Interviewer: The target is a bacterial polymerase beta nucleotidyltransferase domain-containing protein: MQRLLTENIDRIRALCISYNVKSLFAFGSVCTDRFNEESDVDLLISFNPMEYGEYADTYFELAEKFENLLHRPVDLVTDKSLSNPYFIESINQTKTLIYGA

The starting antibody Fv, numbered sequentially along each chain, is: VH: QVQLVQSGAEVKKPGSSVKVSCKASGGKLRKYLIHWVRQAPGQGLEWMGIIILLFDSRYYNQRFKGRVTITADESTSTAYMELSSLRSEDTAVYYCAREPIRADLVEGKTVWGQGTLVTVSS VL: DIVMTQTPLSLSVTPGQPASISCRSSQSVVDDNGINYLHWYLQKPGQSPQLLIYEASNRASGVPDRFSGSGSGTDFTLKISRVEAEDVGVYYCMQMLKVPATFGQGTKLEIK

Structure prediction before any mutation:
């Protein structure tokens, strides 16, 4: 896991608690030696149950908070937005846990 | 609007190789999956394989194992499919298709290239 | 490989009448979460294929609501409630649950 994430891990986890996050994983280049100053941070997120309107606000606010914290573009991807089973298999084999279970 | 532009038609001899390119205009490849599909004259569609750039992973139809190589160049937003040891049965139109990794907020569309006719004849 | 079987292989329809195409898979194409990785494509004459229905029943963006998909597991149906002249082409079902992804043989739809 990249130093960008480990140096900010306590703040990342605090945001997860505040925003009703069930689990957060890193995937993509941030989990590899290919991560550089131009790389996005790819995060896979799942939320605990919440009301429909609350969900949309929570998602956008948290995405902004992560970008501000990490000073990088953050692609905040949910399980529901993934539809390709070959991609899902690849992400499940390579993802790194940040928060939750 | 993103378009996939493929390289032009090719005529090849049996035993040779062909490399078809697929360039994404107005977009990047990194957050996408690139499929390759072919269609022999008067026939149906046949899936050849996929590259997932984010993981540098590839899945191939075993029917083509050893003859198909799928690659990509992110700096030029171009994917490639190379088919080796060509036979007359490989005469077909070859398509690339770009699938987003997300069933996106705006749209989760798969976009197809225009096709590349490869004719294999002696 | 999962074999996809379409019926009929050819369909001639009077404009304004309904049409129905069946697709059966040799193995289940549903995952543990109940998602059917079964898609429908239309290839109009002289064009590349285009996505109509994804995950058995969801219309792709820009697809008219006269197109609908149904089914689960191994038995799937594409319906067109009122066929129009622009619907002419070859319809393919495709599964993507297992490698390799596989297409049905295609159903050619023509106007009577």
């Amino acid at each position: 896991m990249q130093r960008l994430l480990t140096e900010n891990i306590d703040r990342i986890r605090a945001l997860c608690i505040s925003y009703n996050v069930k689990s957060l994983f890193a995937f993509g280049s941030v989990c590899t030696d290919r991560f550089n100053e131009e790389s996005d941070v790819d995060l896979l997120i799942s939320f605990n149950p919440m009301e429909y309107g609350e969900y949309a606000d929570t998602y956008f606010e948290l995405a902004e908070k992560f970008e501000n914290l990490l000073h990088r573009p953050v692609d905040l991807v949910t399980d529901k937005s993934l539809s390709n089973p070959y991609f899902i298999e690849s992400i499940n084999q390579t993802k790194t846990l940040i928060y939750g279970a | 609007q993103v378009q996939l532009v493929q390289s032009g038609a090719e005529v090849k001899k049996p035993g040779s190789s062909v490399k078809v390119s697929c360039k994404a205009s107005g977009g990047k490849l990194r957050k996408y999956l690139i499929h390759w599909v072919r269609q022999a004259p008067g026939q149906g569609l046949e899936w050849m394989g996929i590259i997932i750039l984010l993981f540098d992973s590839r899945y191939y139809n075993q029917r083509f194992k050893g003859r198909v190589t799928i690659t990509a160049d992110e700096s030029t937003s171009t994917a490639y499919m190379e088919l080796s040891s060509l036979r007359s049965e490989d005469t077909a139109v070859y398509y690339c298709a770009r699938e987003p990794i997300r069933a996106d907020l705006v749209e989760g569309k798969t976009v197809w290239g225009q096709g590349t006719l490869v004719t294999v004849s002696s | 490989d999962i074999v996809m079987t379409q019926t009929p292989l050819s369909l001639s329809v009077t404009p304004g009448q309904p049409a129905s195409i069946s697709c059966r898979s040799s193995q289940s194409v549903v995952d543990d979460n109940g998602i059917n990785y079964l898609h429908w494509y239309l290839q109009k004459p002289g064009q590349s294929p285009q996505l109509l229905i994804y995950e058995a029943s969801n219309r792709a963006s820009g697809v008219p609501d006269r197109f609908s998909g149904s089914g689960s597991g191994t038995d799937f149906t594409l319906k067109i409630s009122r066929v129009e002249a622009e619907d002419v082409g070859v319809y393919y079902c495709m599964q993507m649950l297992k490698v390799p992804a596989t297409f049905g043989q295609g159903t050619k739809l023509e106007i009577k």

Designer: All structures and binding effects here are model predictions, not experimental findings.

Interviewer: The first variant is VH F55->L, in CDR-H2, where phenylalanine rests against target F27, F87, S90 and I91. What happens?

Designer: It is predicted to boost binding and becomes the running best. Leucine keeps the same neighbors, although VH L54 loses contact with target G28 and VH Y59 loses its hydrogen bond to target S90. A smaller, flexible side chain may settle more easily into this largely hydrophobic patch.

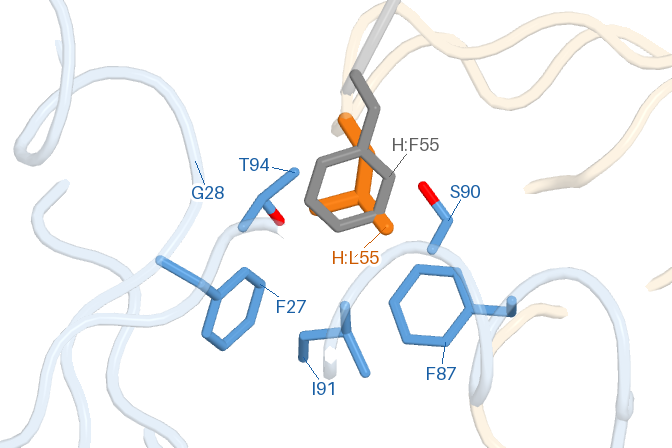
VH F55->L, with the old side chain in gray, the new one in orange, and target residues including F27, F87, S90 and I91 in blue. Each close-up shows one of several predicted models, with close polar atoms joined by dashes; only those that persist from model to model count as bonds in the text.

Interviewer: Next door, VH L54 touches target F27 and F87. What about VH L54->I?

Designer: That is computed to be favorable, so the running best now carries VH I54 and L55. Isoleucine holds both aromatic rings and also reaches target D42. It is the same size as leucine, so its branching probably suits the site better.

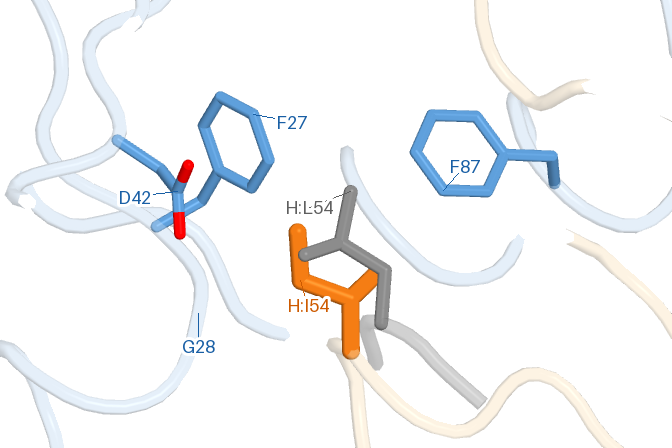
VH L54->I beside target F27, D42 and F87.

Interviewer: Now VH I54->Y comes with VL E55->Y. The isoleucine meets target F27, D42 and F87, while the CDR-L2 glutamate only grazes target S83.

Designer: The pair is expected to hurt badly, and neither is kept. VH Y54 retains those neighbors and hydrogen-bonds to target D42 and D75, while VL Y55 lies against target S83 and hydrogen-bonds to it. The new bonds may not repay the cost of fitting bulky rings and stripping water from polar groups, but neither substitution can be blamed individually.

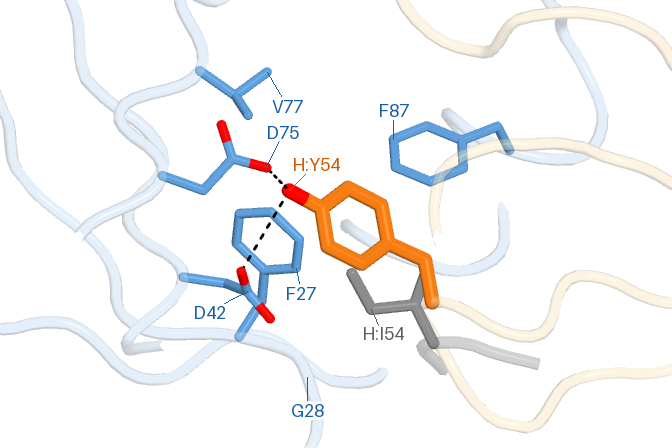
VH I54->Y among target F27, D42, D75 and F87.

Interviewer: What about VH L33->A with VH A103->Y? The leucine, in CDR-H1, contacts target N84, and the alanine, in CDR-H3, shares a backbone hydrogen bond with target S81.

Designer: Predicted binding is about the same, so the running best stands. Tyrosine preserves the backbone bond and spreads over target S81, L82 and S83, and VH P100 and I101 gain backbone bonds to target S83. VH A33, however, hardly reaches target N84. The gains and losses may cancel.

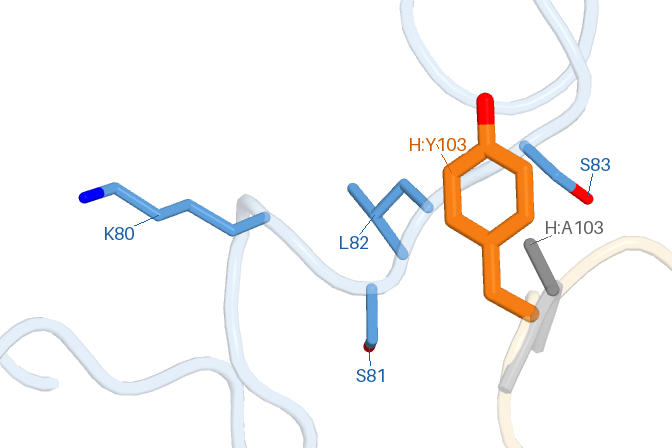
VH A103->Y alongside target S81, L82 and S83.

Interviewer: In CDR-H3, VH R102 forms a salt bridge with target D75 and touches V77. In CDR-L3, VL M96 lies against target Y86 and bonds to it through its backbone. How does VH R102->F with VL M96->T fare?

Designer: It is predicted to diminish binding and is dropped. Phenylalanine trades the salt bridge for hydrophobic contact with target V77, L82 and F87. Threonine keeps methionine's interactions, but VH W47 and Y59 lose their packing against target Y86, even as VH L33 gains some. Either the missing charge or the rearrangement around that ring could be responsible.

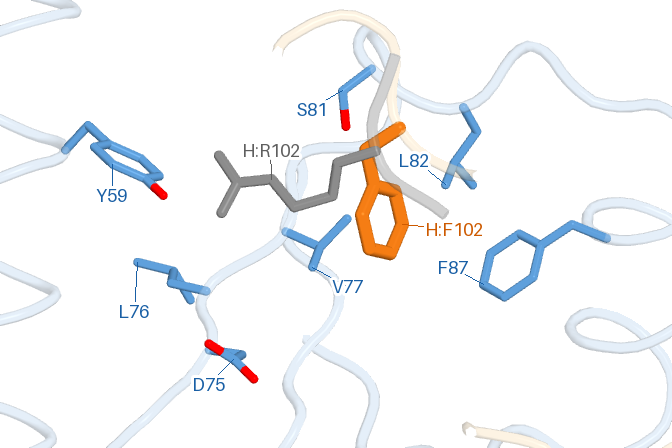
VH R102->F near target D75, V77, L82 and F87.

Interviewer: And VH K28->N? This CDR-H1 lysine just brushes target E38 and D40.

Designer: It is computed to be neutral and is not adopted. Asparagine makes no lasting contact. The lysine's attraction to those acids is probably too loose and exposed to contribute much.

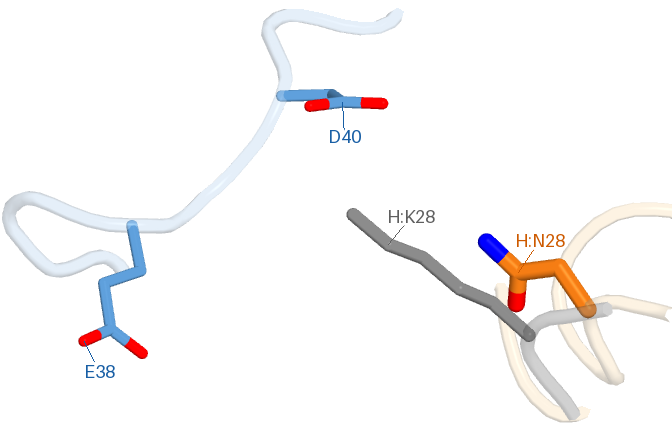
VH K28->N near target E38 and D40.

Interviewer: In CDR-L1, VL Y37 leans on target P85. What does VL Y37->L do?

Designer: Little change is expected, and tyrosine stays. Leucine still meets target P85, suggesting that this contact needs a nonpolar surface but not necessarily a ring.

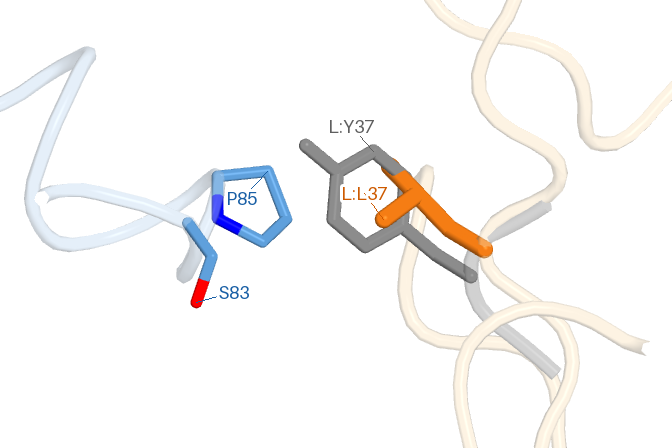
VL Y37->L beside target S83 and P85.

Interviewer: And VL Y37->F, replacing that same tyrosine against target P85?

Designer: Again the prediction is essentially unchanged, as is the running best. Phenylalanine touches target S83 and P85, while VL M96 loses its backbone bond to target Y86. The hydroxyl of VL Y37 appears dispensable.

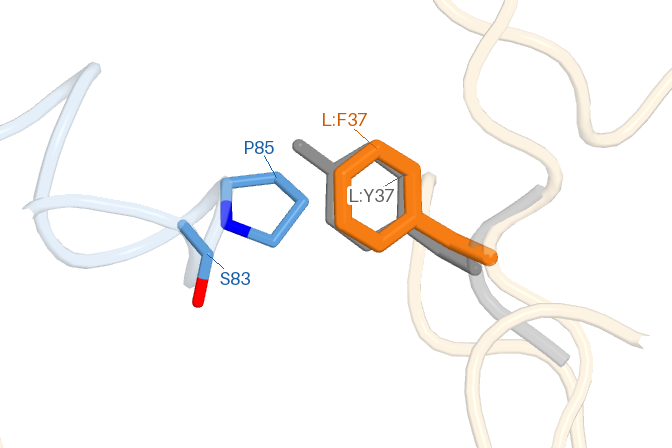
VL Y37->F beside target S83 and P85.

Interviewer: VH D56->G removes a CDR-H2 aspartate in marginal contact with target R34. What follows?

Designer: The computed effect is negligible, so aspartate remains. Glycine has no stable contact with the target. The opposite charges apparently add little when they meet so loosely.

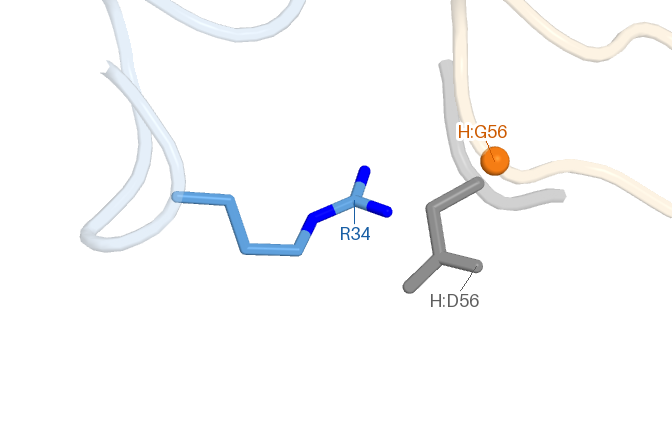
VH D56->G near target R34.

Interviewer: How about VH L55->K, where leucine sits among target F27, F87, S90 and I91?

Designer: That is computed to be strongly unfavorable, and leucine is retained. Lysine touches the same residues and adds a hydrogen bond to target T94. The likely cost is a charge placed in nonpolar surroundings with no salt bridge to compensate, which neither phenylalanine nor leucine incurs.

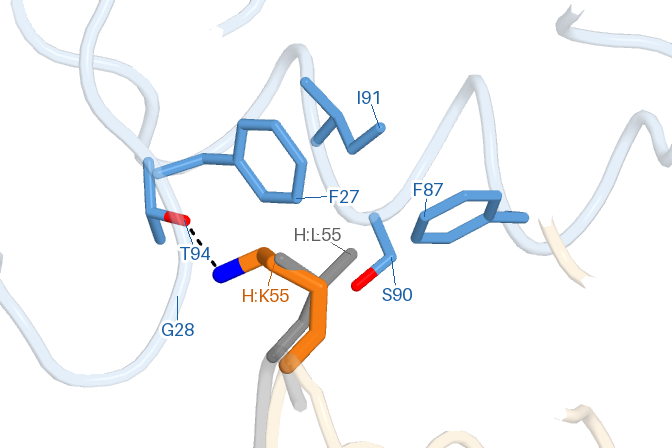
VH L55->K among target F27, F87, S90, I91 and T94.

Interviewer: Consider VH I101->L with VL Y37->W. The CDR-H3 isoleucine touches target F87, and the tyrosine touches target P85.

Designer: Together they are expected to hurt, so neither goes forward. Leucine keeps target F87, and tryptophan covers target S83, N84 and P85. But target Y86 loses its contact with VH W47 and its bond to the VL M96 backbone. The larger ring might disturb that pocket, or leucine might fit less well; this variant cannot separate the two.

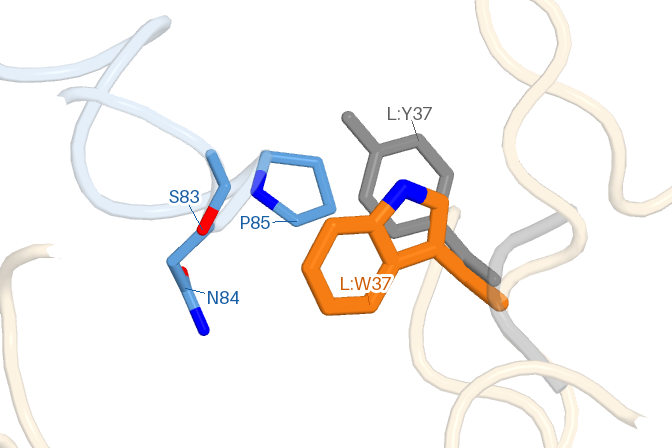
VL Y37->W alongside target S83, N84 and P85.

Interviewer: What of VH I50->T with VH E107->G? The CDR-H2 isoleucine contacts target Y86, while the CDR-H3 glutamate has no persistent target partner.

Designer: This variant is expected to help, and both substitutions join the running best. Threonine only skims target Y86, and glycine makes no lasting contact. Elsewhere, VH Y59 gains hydrogen bonds to target E89 and the target Y86 backbone, and VL Y37 meets target S83, although VH R102 lets go of target D75 and V77. The benefit may come from the interface resettling, and neither substitution can take sole credit.

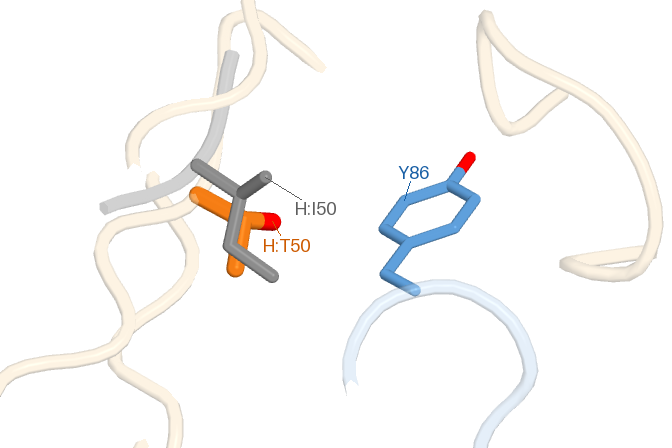
VH I50->T beside target Y86.

Interviewer: On that background, VL M96 still lies against target Y86. What does VL M96->I do?

Designer: It is predicted to diminish binding sharply, so methionine stays. Isoleucine touches target P85 as well as Y86, so the contacts do not explain the drop. Branching close to the backbone may fit poorly here. Threonine branches similarly and was part of an unfavorable variant too, though it was not tested alone.

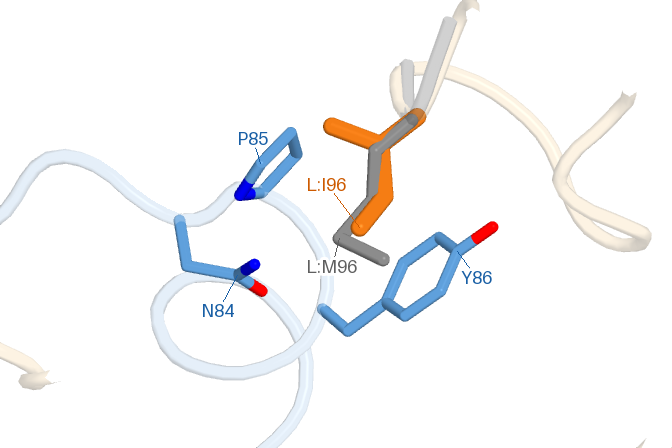
VL M96->I near target N84, P85 and Y86.

Interviewer: Now VL N36->T accompanies VL Y37->L. The asparagine has no regular contact, and the tyrosine at this stage spans target S83, N84 and P85.

Designer: The pair is computed to make little difference and is left out. Threonine also stays clear of the target, and leucine keeps only target P85. VL L97 loses that proline, while VH T50 gains contact with target Y86. The broader reach of VL Y37 seems to matter little.

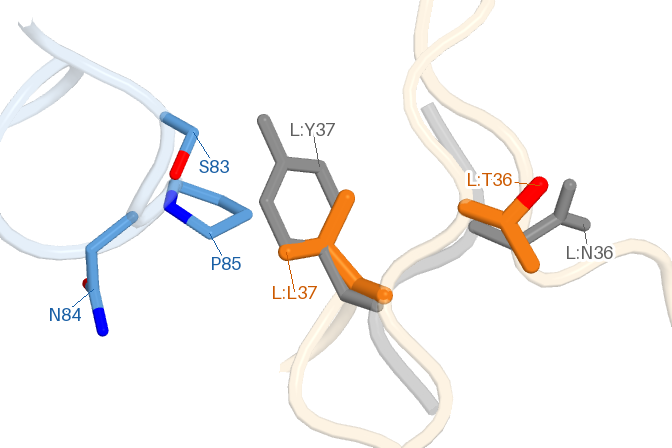
VL Y37->L and VL N36->T with target S83, N84 and P85.

Interviewer: In CDR-H3, VH E99 hydrogen-bonds to target N84. What about VH E99->T?

Designer: The substitution is computed to be unfavorable, and glutamate is kept. Threonine makes no sustained target contact. It is probably too short to reach the asparagine amide, for which a carboxylate is a good hydrogen-bond acceptor.

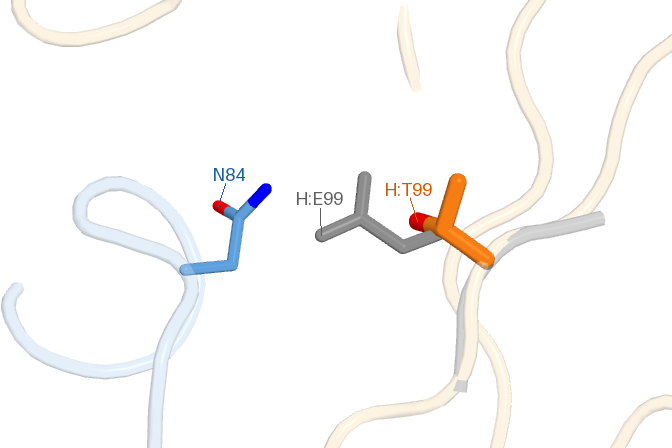
VH E99->T near target N84.

Interviewer: And VL V99->E, where the CDR-L3 valine touches target Y86?

Designer: Predicted binding holds about level, so valine stays. Glutamate still contacts the ring, perhaps using its nonpolar stem while its charge faces water.

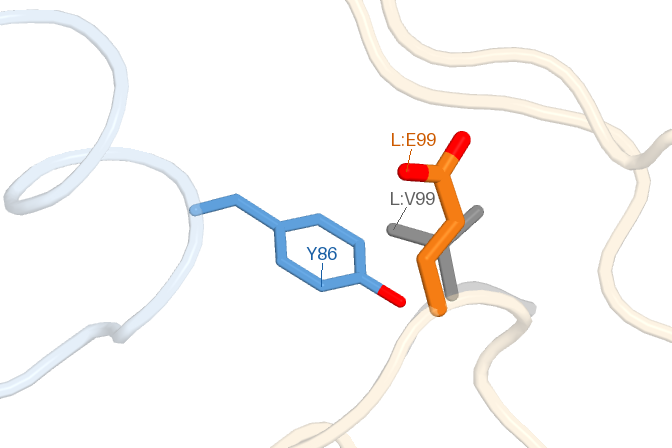
VL V99->E beside target Y86.

Interviewer: Which design is best overall?

Designer: The one carrying VH I50->T, L54->I, F55->L and E107->G, with VL unchanged. It is computed to be far more favorable than the start, and its interface is predicted with confidence. Its sequence is: VH: QVQLVQSGAEVKKPGSSVKVSCKASGGKLRKYLIHWVRQAPGQGLEWMGTIILILDSRYYNQRFKGRVTITADESTSTAYMELSSLRSEDTAVYYCAREPIRADLVGGKTVWGQGTLVTVSS VL: DIVMTQTPLSLSVTPGQPASISCRSSQSVVDDNGINYLHWYLQKPGQSPQLLIYEASNRASGVPDRFSGSGSGTDFTLKISRVEAEDVGVYYCMQMLKVPATFGQGTKLEIK

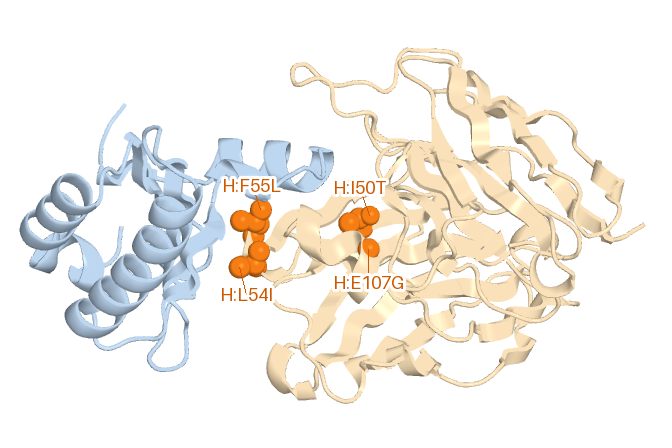
The final complex, with the target in pale blue, the binder in pale orange and side chains that differ from the start as orange spheres.

Interviewer: What does this target want from a binder?

Designer: The predictions favor medium-sized aliphatic side chains on the patch formed by target F27, F87 and I91, specifically isoleucine at VH 54 and leucine at VH 55. VH I52 and I101 also cover target F87. Next to it, target Y86 is surrounded by VH W47, I52 and Y59 and VL M96 and V99, with hydrogen bonds to the backbones of VL K98 and A101. There, flexible, unbranched methionine is preferred at VL 96. Threonine at VH 50 and glycine at VH 107 are supported only as a pair.

Among polar contacts, the predictions favor glutamate at VH 99, long enough to reach target N84. VH R30 and K31 also form salt bridges with the target's acidic cluster of D40, D42 and D75, though no variant tests them. VH 28, VH 56 and VL 99 tolerate the substitutions tried, and VL 37 accepts leucine or phenylalanine.

The predictions argue against lysine's charge at VH 55, isoleucine's branch at VL 96 and a short side chain at VH 99. Less specifically, they disfavor the paired substitutions that bring larger or new aromatic rings to VH 54 and VL 55, to VH 102 or to VL 37. Those rings all add contacts, yet predicted binding falls, so fit appears to matter more here than extra contact.